The target is a small protein catalogued under the name "RNA signal recognition particle 4.5S RNA", although it is itself a chain of amino acids. Its binding site spans helices, a loop and parts of strands, mixing methionines and aromatic rings with charged side chains.

Target sequence: MERYVDGFLLPIAKDKVSKYKEIAQKASQIWKDLGALEYYECIGDDLDIEEMVSFKKAANASEEETVIFSWIVYESKEERDRVNEKVMNDPRMKELMESGEPDIFDYRRMAYGGFKTLVNL

The starting design, a helical minibinder of 70 residues: SEALKALASELRGGGIFKAWGVFNDIKKKYSKLPDSPENRRAKKREADKLWDDAPRLLREVKEAVEEEEQ

Computed backbone of the complex, before any changes:
Amino acid sequence: MERYVDGFLLPIAKDKVSKYKEIAQKASQIWKDLGALEYYECIGDDLDIEEMVSFKKAANASEEETVIFSWIVYESKEERDRVNEKVMNDPRMKELMESGEPDIFDYRRMAYGGFKTLVNL
Amino acid sequence: SEALKALASELRGGGIFKAWGVFNDIKKKYSKLPDSPENRRAKKREADKLWDDAPRLLREVKEAVEEEEQ
């Protein structure tokens, strides 16, 4: 079966990165425990690329914001759907969602979607 | 049946993060109210209801679809 990837692109206020990292560390452990093969959360660094659509523009990030680029790898699309259902039912996710500041990130500004493997070496 | 299928589709299309957003809306609502035992209990009740309802409804839709296909 071809591996499957969920991708994320998210603008976030620079002063919320530290708290986001704490949340992402806990979230990544939950996804990995439930069957995700890989989980990456990356912060923007070298994004001023001329003559291309920058990640800052793609995320609609302001000057006070940075960009998070993330992905989760699964063994198959069926596994991705199964893992996401398990995450939705996991009490650790309930605890994570109920705790902390209410607006560390805004899902309405998050780009999210699933991708099939096209090339894998 | 159609309502349940629509809910399941919404949950699969990033429903975890949408549910997280609704949790945040609940937290914002109660952050504007006095910190009282009554308000803390009401907040917990709303959060628990959201958490309990969405996964159960998704599971019910999946089971209904699987029975129909078999």

All structures and effects on binding described here were computed, not measured. Each step mutated the parent, meaning the best binder so far, and was compared with it.

The first step, Phe17Trp, left predicted affinity about the same. In the binder's first helix, phenylalanine lay against the target's Phe8, Trp31, Met110 and Tyr112. The larger tryptophan ring met the same partners, so this patch seemed to accept either aromatic residue. Phe17 stayed.

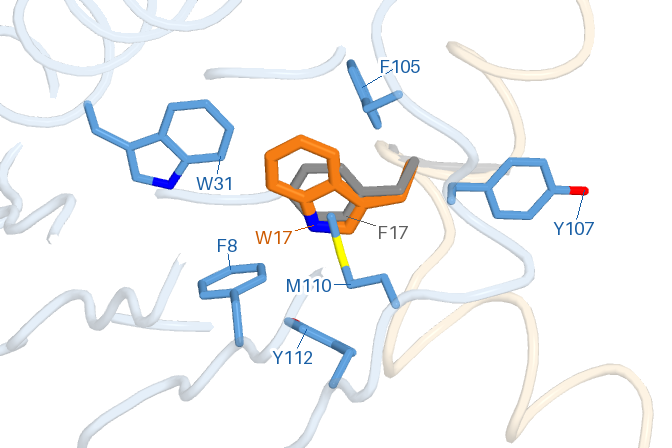
Phe17Trp with target Phe8, Trp31, Phe105, Tyr107, Met110 and Tyr112, showing the old side chain in gray, the new one in orange and the target's residues in blue. These views use one predicted model apiece and draw its polar contacts as dashes; the text counts only contacts that most of the models share.

Lys18Ala scored level with the parent. Lysine rested against target Tyr107, and alanine kept that contact with only a methyl group, suggesting that the long chain and its charge added little. The mutation was not kept.

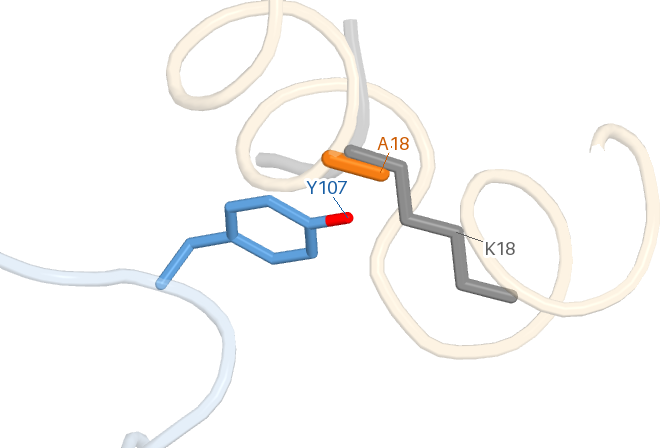
Lys18Ala beside target Tyr107.

With Lys27Asn, predicted binding was essentially unchanged. Lysine hydrogen bonded to the backbone of target Met97, Ser99 and Gly100 and leaned on Glu98 and Pro102. The shorter asparagine retained only the bonds to Met97 and Gly100, which was apparently enough, but it did not replace lysine.

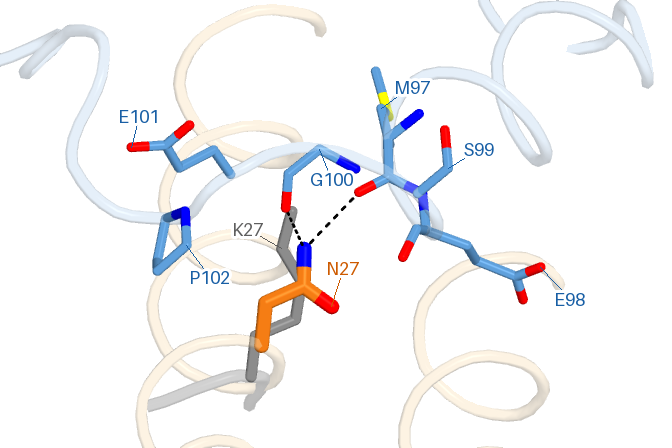
Lys27Asn along the target stretch from Met97 to Pro102.

Pro55Asn made predicted affinity rise sharply. Proline, in the binder's second helix, had touched target Met88. Asparagine hydrogen bonded to that residue's backbone and lay against target Asn89. Elsewhere, binder Leu58 reached target Glu85, while binder Ile16 left target Asn84 and binder Asp25 lost its salt bridge to target Arg108.

Proline lacks the backbone NH that a helix uses for hydrogen bonding, so the gain could reflect a better-formed helix, the new contacts, or both. This variant became the parent.

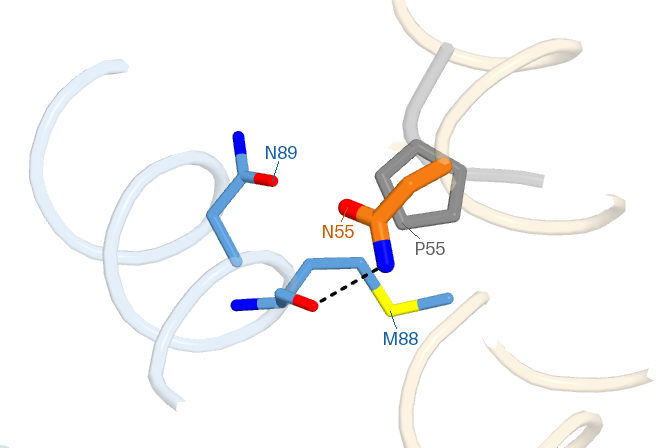
Pro55Asn with target Met88 and Asn89.

Asn24Gly was predicted to diminish binding. In the parent, this first-helix asparagine sat against target Pro102 and hydrogen bonded to both the backbone and side chain of Asp103. Glycine only grazed Pro102. Losing that hold on the target loop probably explains the drop, perhaps along with glycine's tendency to loosen helices. Asn24 was retained.

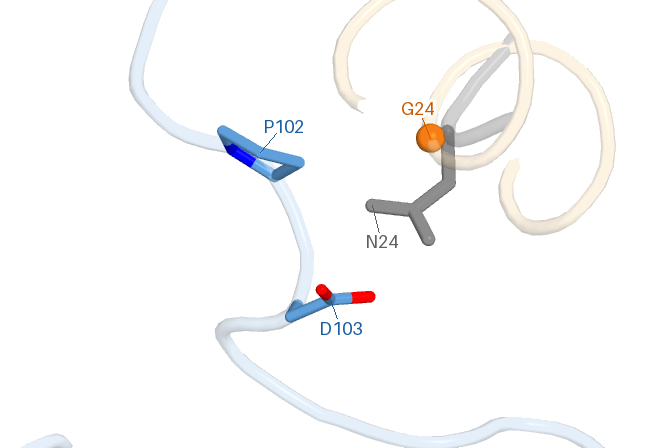
Asn24Gly with target Pro102 and Asp103.

Predicted affinity held steady with Pro34Asp, and the parent stood. Neither residue made a lasting contact with the target, although binder Ile16 regained its contact with target Asn84. This proline lay in a binder loop, where its rigid ring is generally easier to accommodate than in a helix.

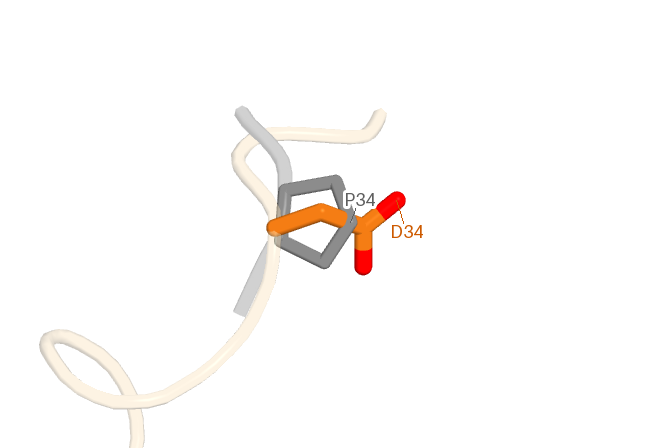
Pro34Asp, with no target residue near enough to draw.

Gly14Leu also scored about the same as the parent and was set aside. Both residues merely brushed target Tyr112, so the added bulk found no real partner. Nearby, binder Ile16 and Ala19 gained contacts with target Asn84 and Met97, possibly offset by binder Arg12 and Leu58 losing theirs with target Asp81 and Glu85.

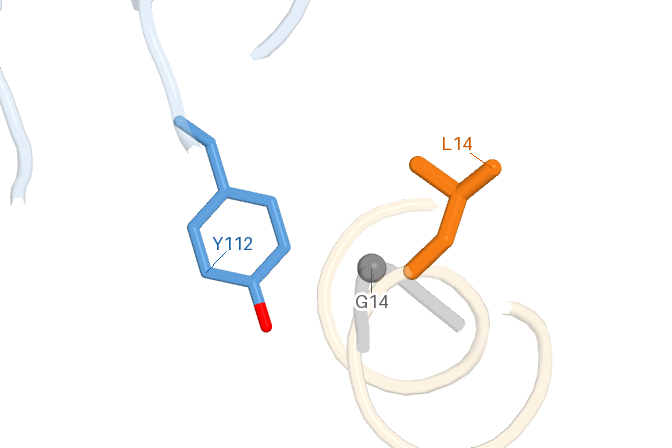
Gly14Leu near target Tyr112.

Lys62His made no clear difference to predicted binding. The second-helix lysine lay along target Glu85 and formed a salt bridge with it, whereas histidine hardly reached it. Binder Asp25 recovered its bridge to target Arg108, and binder Arg12 lost its own to target Asp81. The charge pair at position 62 therefore looked dispensable, though lysine remained.

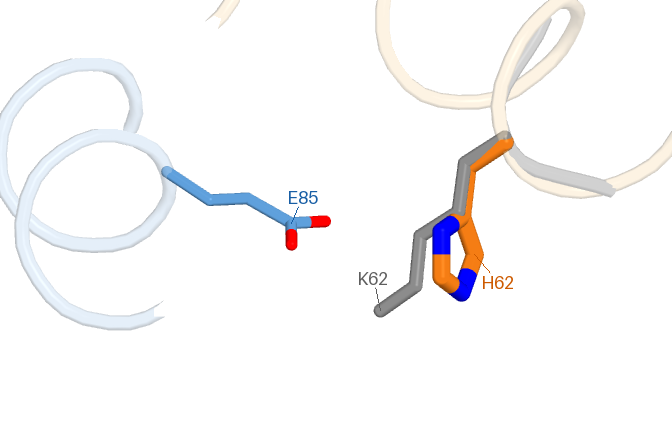
Lys62His beside target Glu85.

Ala8Leu scored above the parent and was carried forward. Neither side chain at this first-helix position held a steady contact with the target, but salt bridges appeared from binder Arg12 to target Glu85 and from binder Asp25 to target Arg108. Leucine may have helped indirectly by altering how the helix sat.

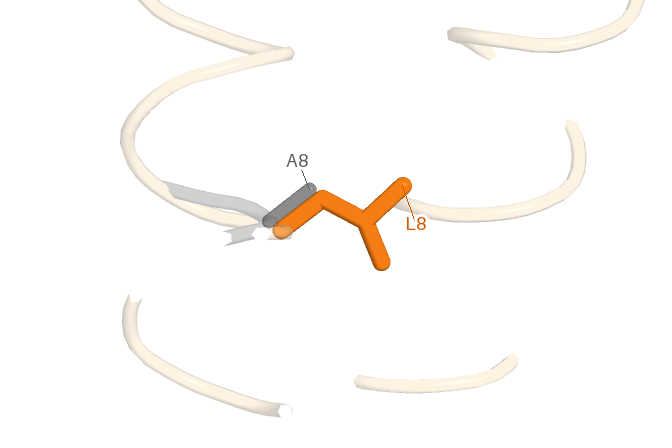
Ala8Leu, with no target residue within drawing range.

Predicted affinity fell with Asn24Trp. Tryptophan spread across target Pro102, Asp103, Ile104 and Phe105, but gave up asparagine's hydrogen bond to the Pro102 backbone. Although binder Lys27 and Lys28 gained contacts, binder Gly13, Ile16 and Asp25 lost theirs with target Tyr112, Trp31 and Arg108, respectively. Together with the glycine result, this suggested that the loop suits a compact hydrogen-bonding partner, and asparagine stayed.

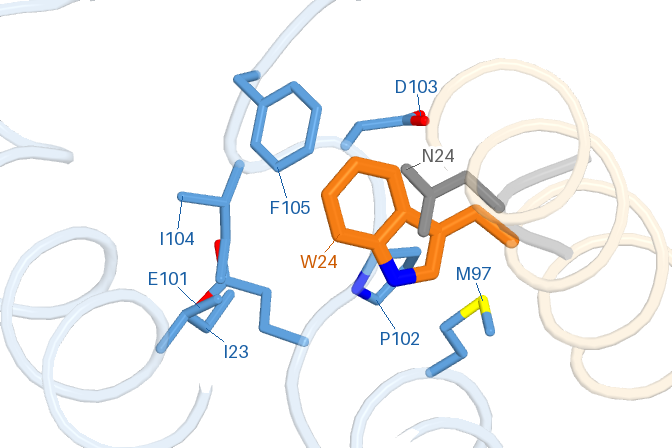
Asn24Trp with target Ile23, Met97 and the stretch from Glu101 to Phe105.

Leu50Ala was predicted to boost binding, giving a new parent. This second-helix position had no stable target contact before or after. However, binder Ile16 now met target Val87, and binder Lys44 formed a salt bridge with target Glu98. A smaller side chain may have let the helices settle differently, though the contacts do not establish how.

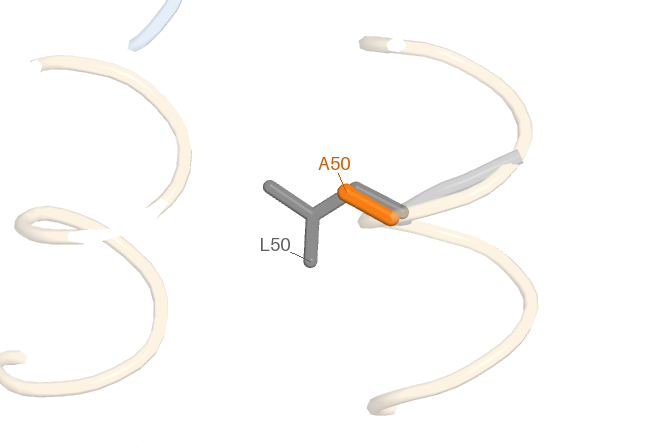
Leu50Ala, with no target residue close enough to show.

For the pair Arg12Gln/Lys18Ile, predicted binding was weaker, and neither mutation was kept. Arginine had formed salt bridges with target Asp81 and Glu85. Neutral glutamine lost both, while still touching Asp81 and bonding through its backbone to target Asn84. Isoleucine scarcely reached the lysine's former partner, target Tyr107, and binder Phe17 traded target Trp31 for Tyr107. Removing a positive charge beside an acidic patch is a plausible cause, but Arg12Gln was never tested alone.

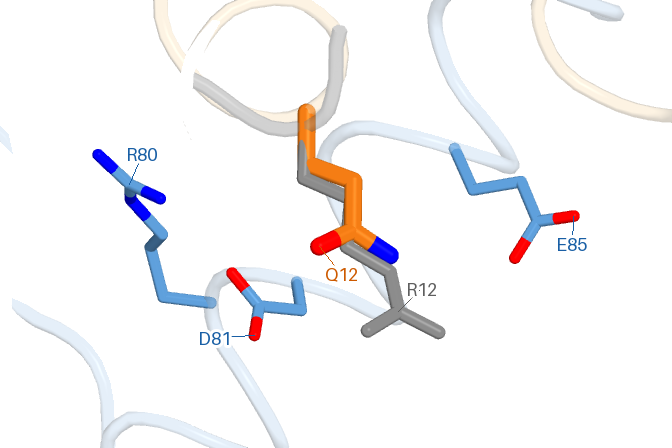
Arg12Gln with target Arg80, Asp81 and Glu85.

Lys18Thr left predicted affinity roughly where it was, so the parent remained. Like isoleucine, threonine made only a glancing contact with target Tyr107, and binder Phe17 again exchanged target Trp31 for Tyr107. That these shifts were tolerated here points toward Arg12Gln as the cost in the previous step, without proving it.

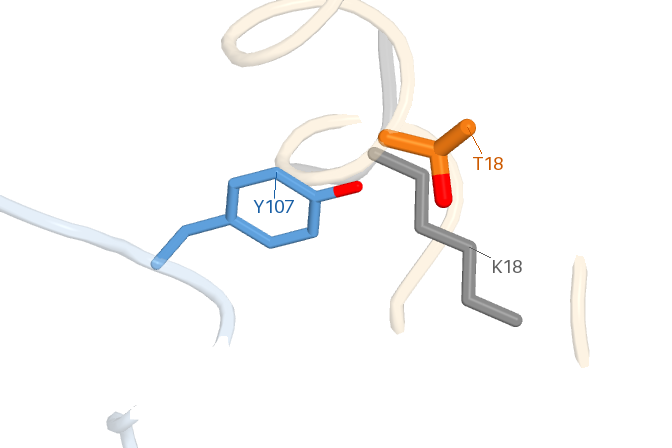
Lys18Thr beside target Tyr107.

Phe23Tyr scored below the parent and was dropped. Both rings lay against target Met97 and Glu98, so the direct contacts do not explain the result. Elsewhere, binder Ile16 lost target Val87 and binder Ala47 lost target Glu98. The added hydroxyl may have been awkward to accommodate, nudging the surrounding interface.

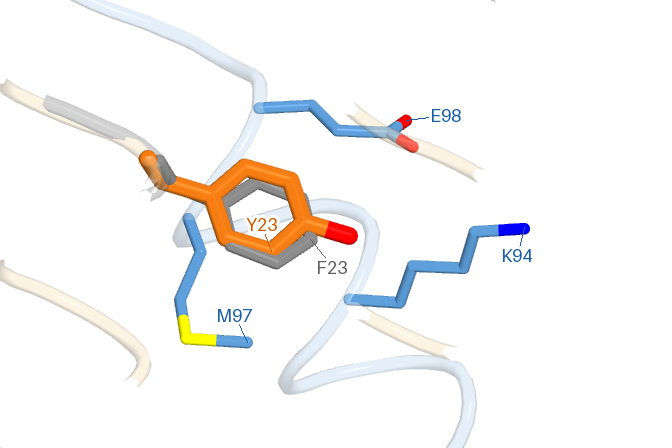
Phe23Tyr with target Lys94, Met97 and Glu98.

With Ala19Leu/Ala47Thr, predicted affinity was higher, and both mutations entered the parent. On the binder's first helix, Ala19 had only skimmed target Met88, whereas leucine settled against the hydrophobic side chain of target Met97. On the second, Ala47 had touched target Glu98, and threonine hydrogen bonded to it. Each change suited its partner chemically, but their contributions could not be separated.

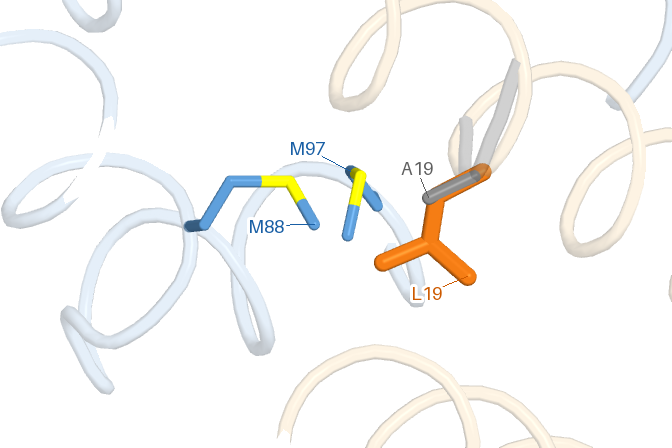
Ala19Leu with target Met88 and Met97.

Gly13Trp lowered predicted affinity. Glycine's backbone had hydrogen bonded to target Tyr112. Tryptophan pressed against target Arg80 and Tyr112 but lost that bond, and the backbone bond from binder Arg12 to target Asn84 went too. The bulky ring probably kept this part of the helix from approaching closely. Glycine stayed.

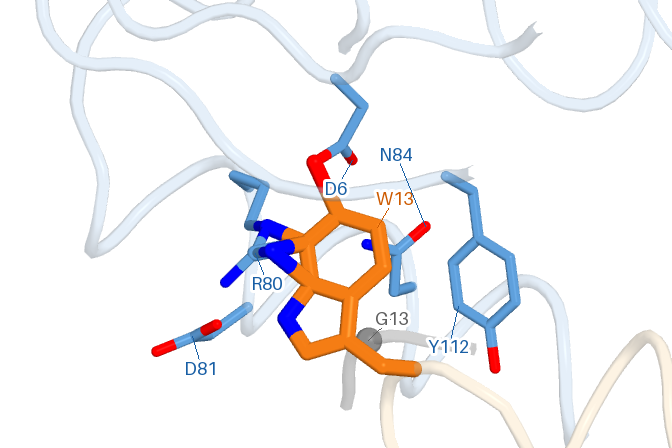
Gly13Trp among target Asp6, Arg80, Asp81, Asn84 and Tyr112.

The charge reversal Lys44Glu scored on a par with the parent and was not adopted. The second-helix lysine had formed a salt bridge with target Glu98 while sitting near the positive target Lys94. Glutamate engaged neither steadily, so an attraction and a repulsion may have vanished together.

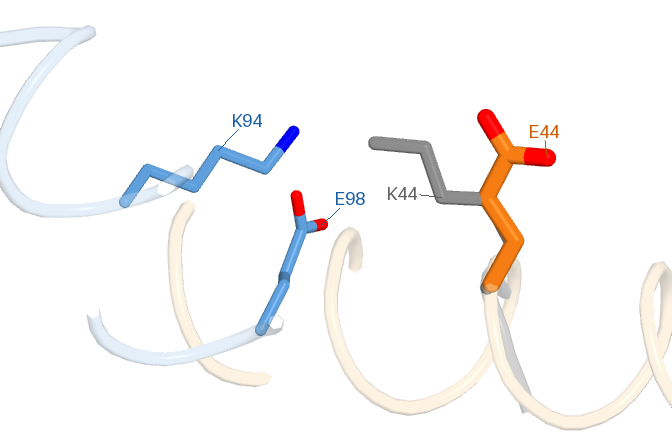
Lys44Glu with target Lys94 and Glu98.

After Asn55Val, predicted binding was about the same, and asparagine was retained. Valine lost the hydrogen bond to the backbone of target Met88 and made only faint contact with Met88 and Asn89. The large gain from Pro55Asn therefore probably owed more to removing proline from the helix than to asparagine's bond.

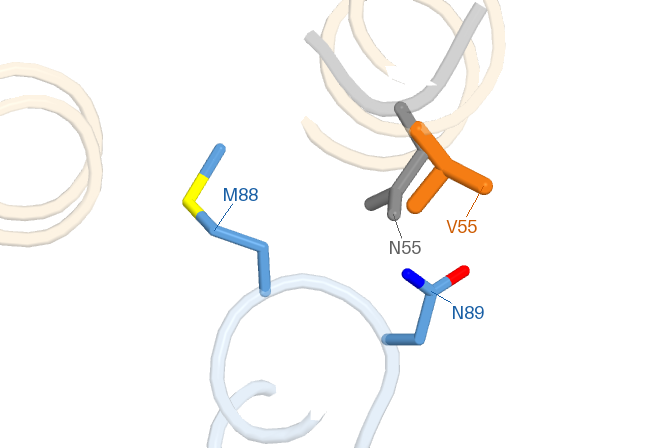
Asn55Val with target Met88 and Asn89.

The best design overall carried Ala8Leu/Ala19Leu/Ala47Thr/Leu50Ala/Pro55Asn. It scored far above the start, and its interface was predicted with confidence.

Final sequence: SEALKALLSELRGGGIFKLWGVFNDIKKKYSKLPDSPENRRAKKRETDKAWDDANRLLREVKEAVEEEEQ

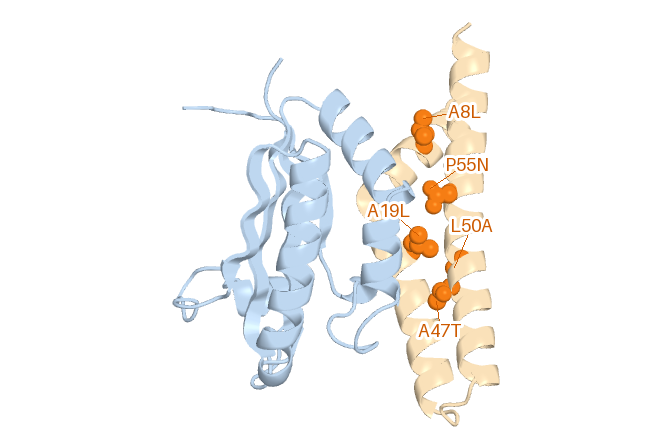
The final complex, with the target in pale blue, the binder in pale orange and side chains that differ from the start as orange spheres.

For this target, the predictions favor a hydrophobic binder face, with Ile16, Leu19, Trp20, Phe23 and Trp51 covering the surface around target Met88, Met93 and Met97, and an aromatic residue at binder position 17 beside target Phe8 and Trp31. Around that core, they favor binder Arg12 facing target Asp81 and Glu85, binder Asn24 and a hydrogen-bond donor at 27 holding the target loop, and binder Thr47, tested only alongside Leu19, meeting target Glu98. Away from direct contact, the binder scored better with leucine at 8 and alanine at 50, while positions 14, 18, 34, 44 and 62 tolerated the single mutations tried.

The predictions argue against tryptophan in place of the binder's Gly13, tyrosine at 23, glycine or tryptophan at 24 and, above all, proline within the second helix at 55.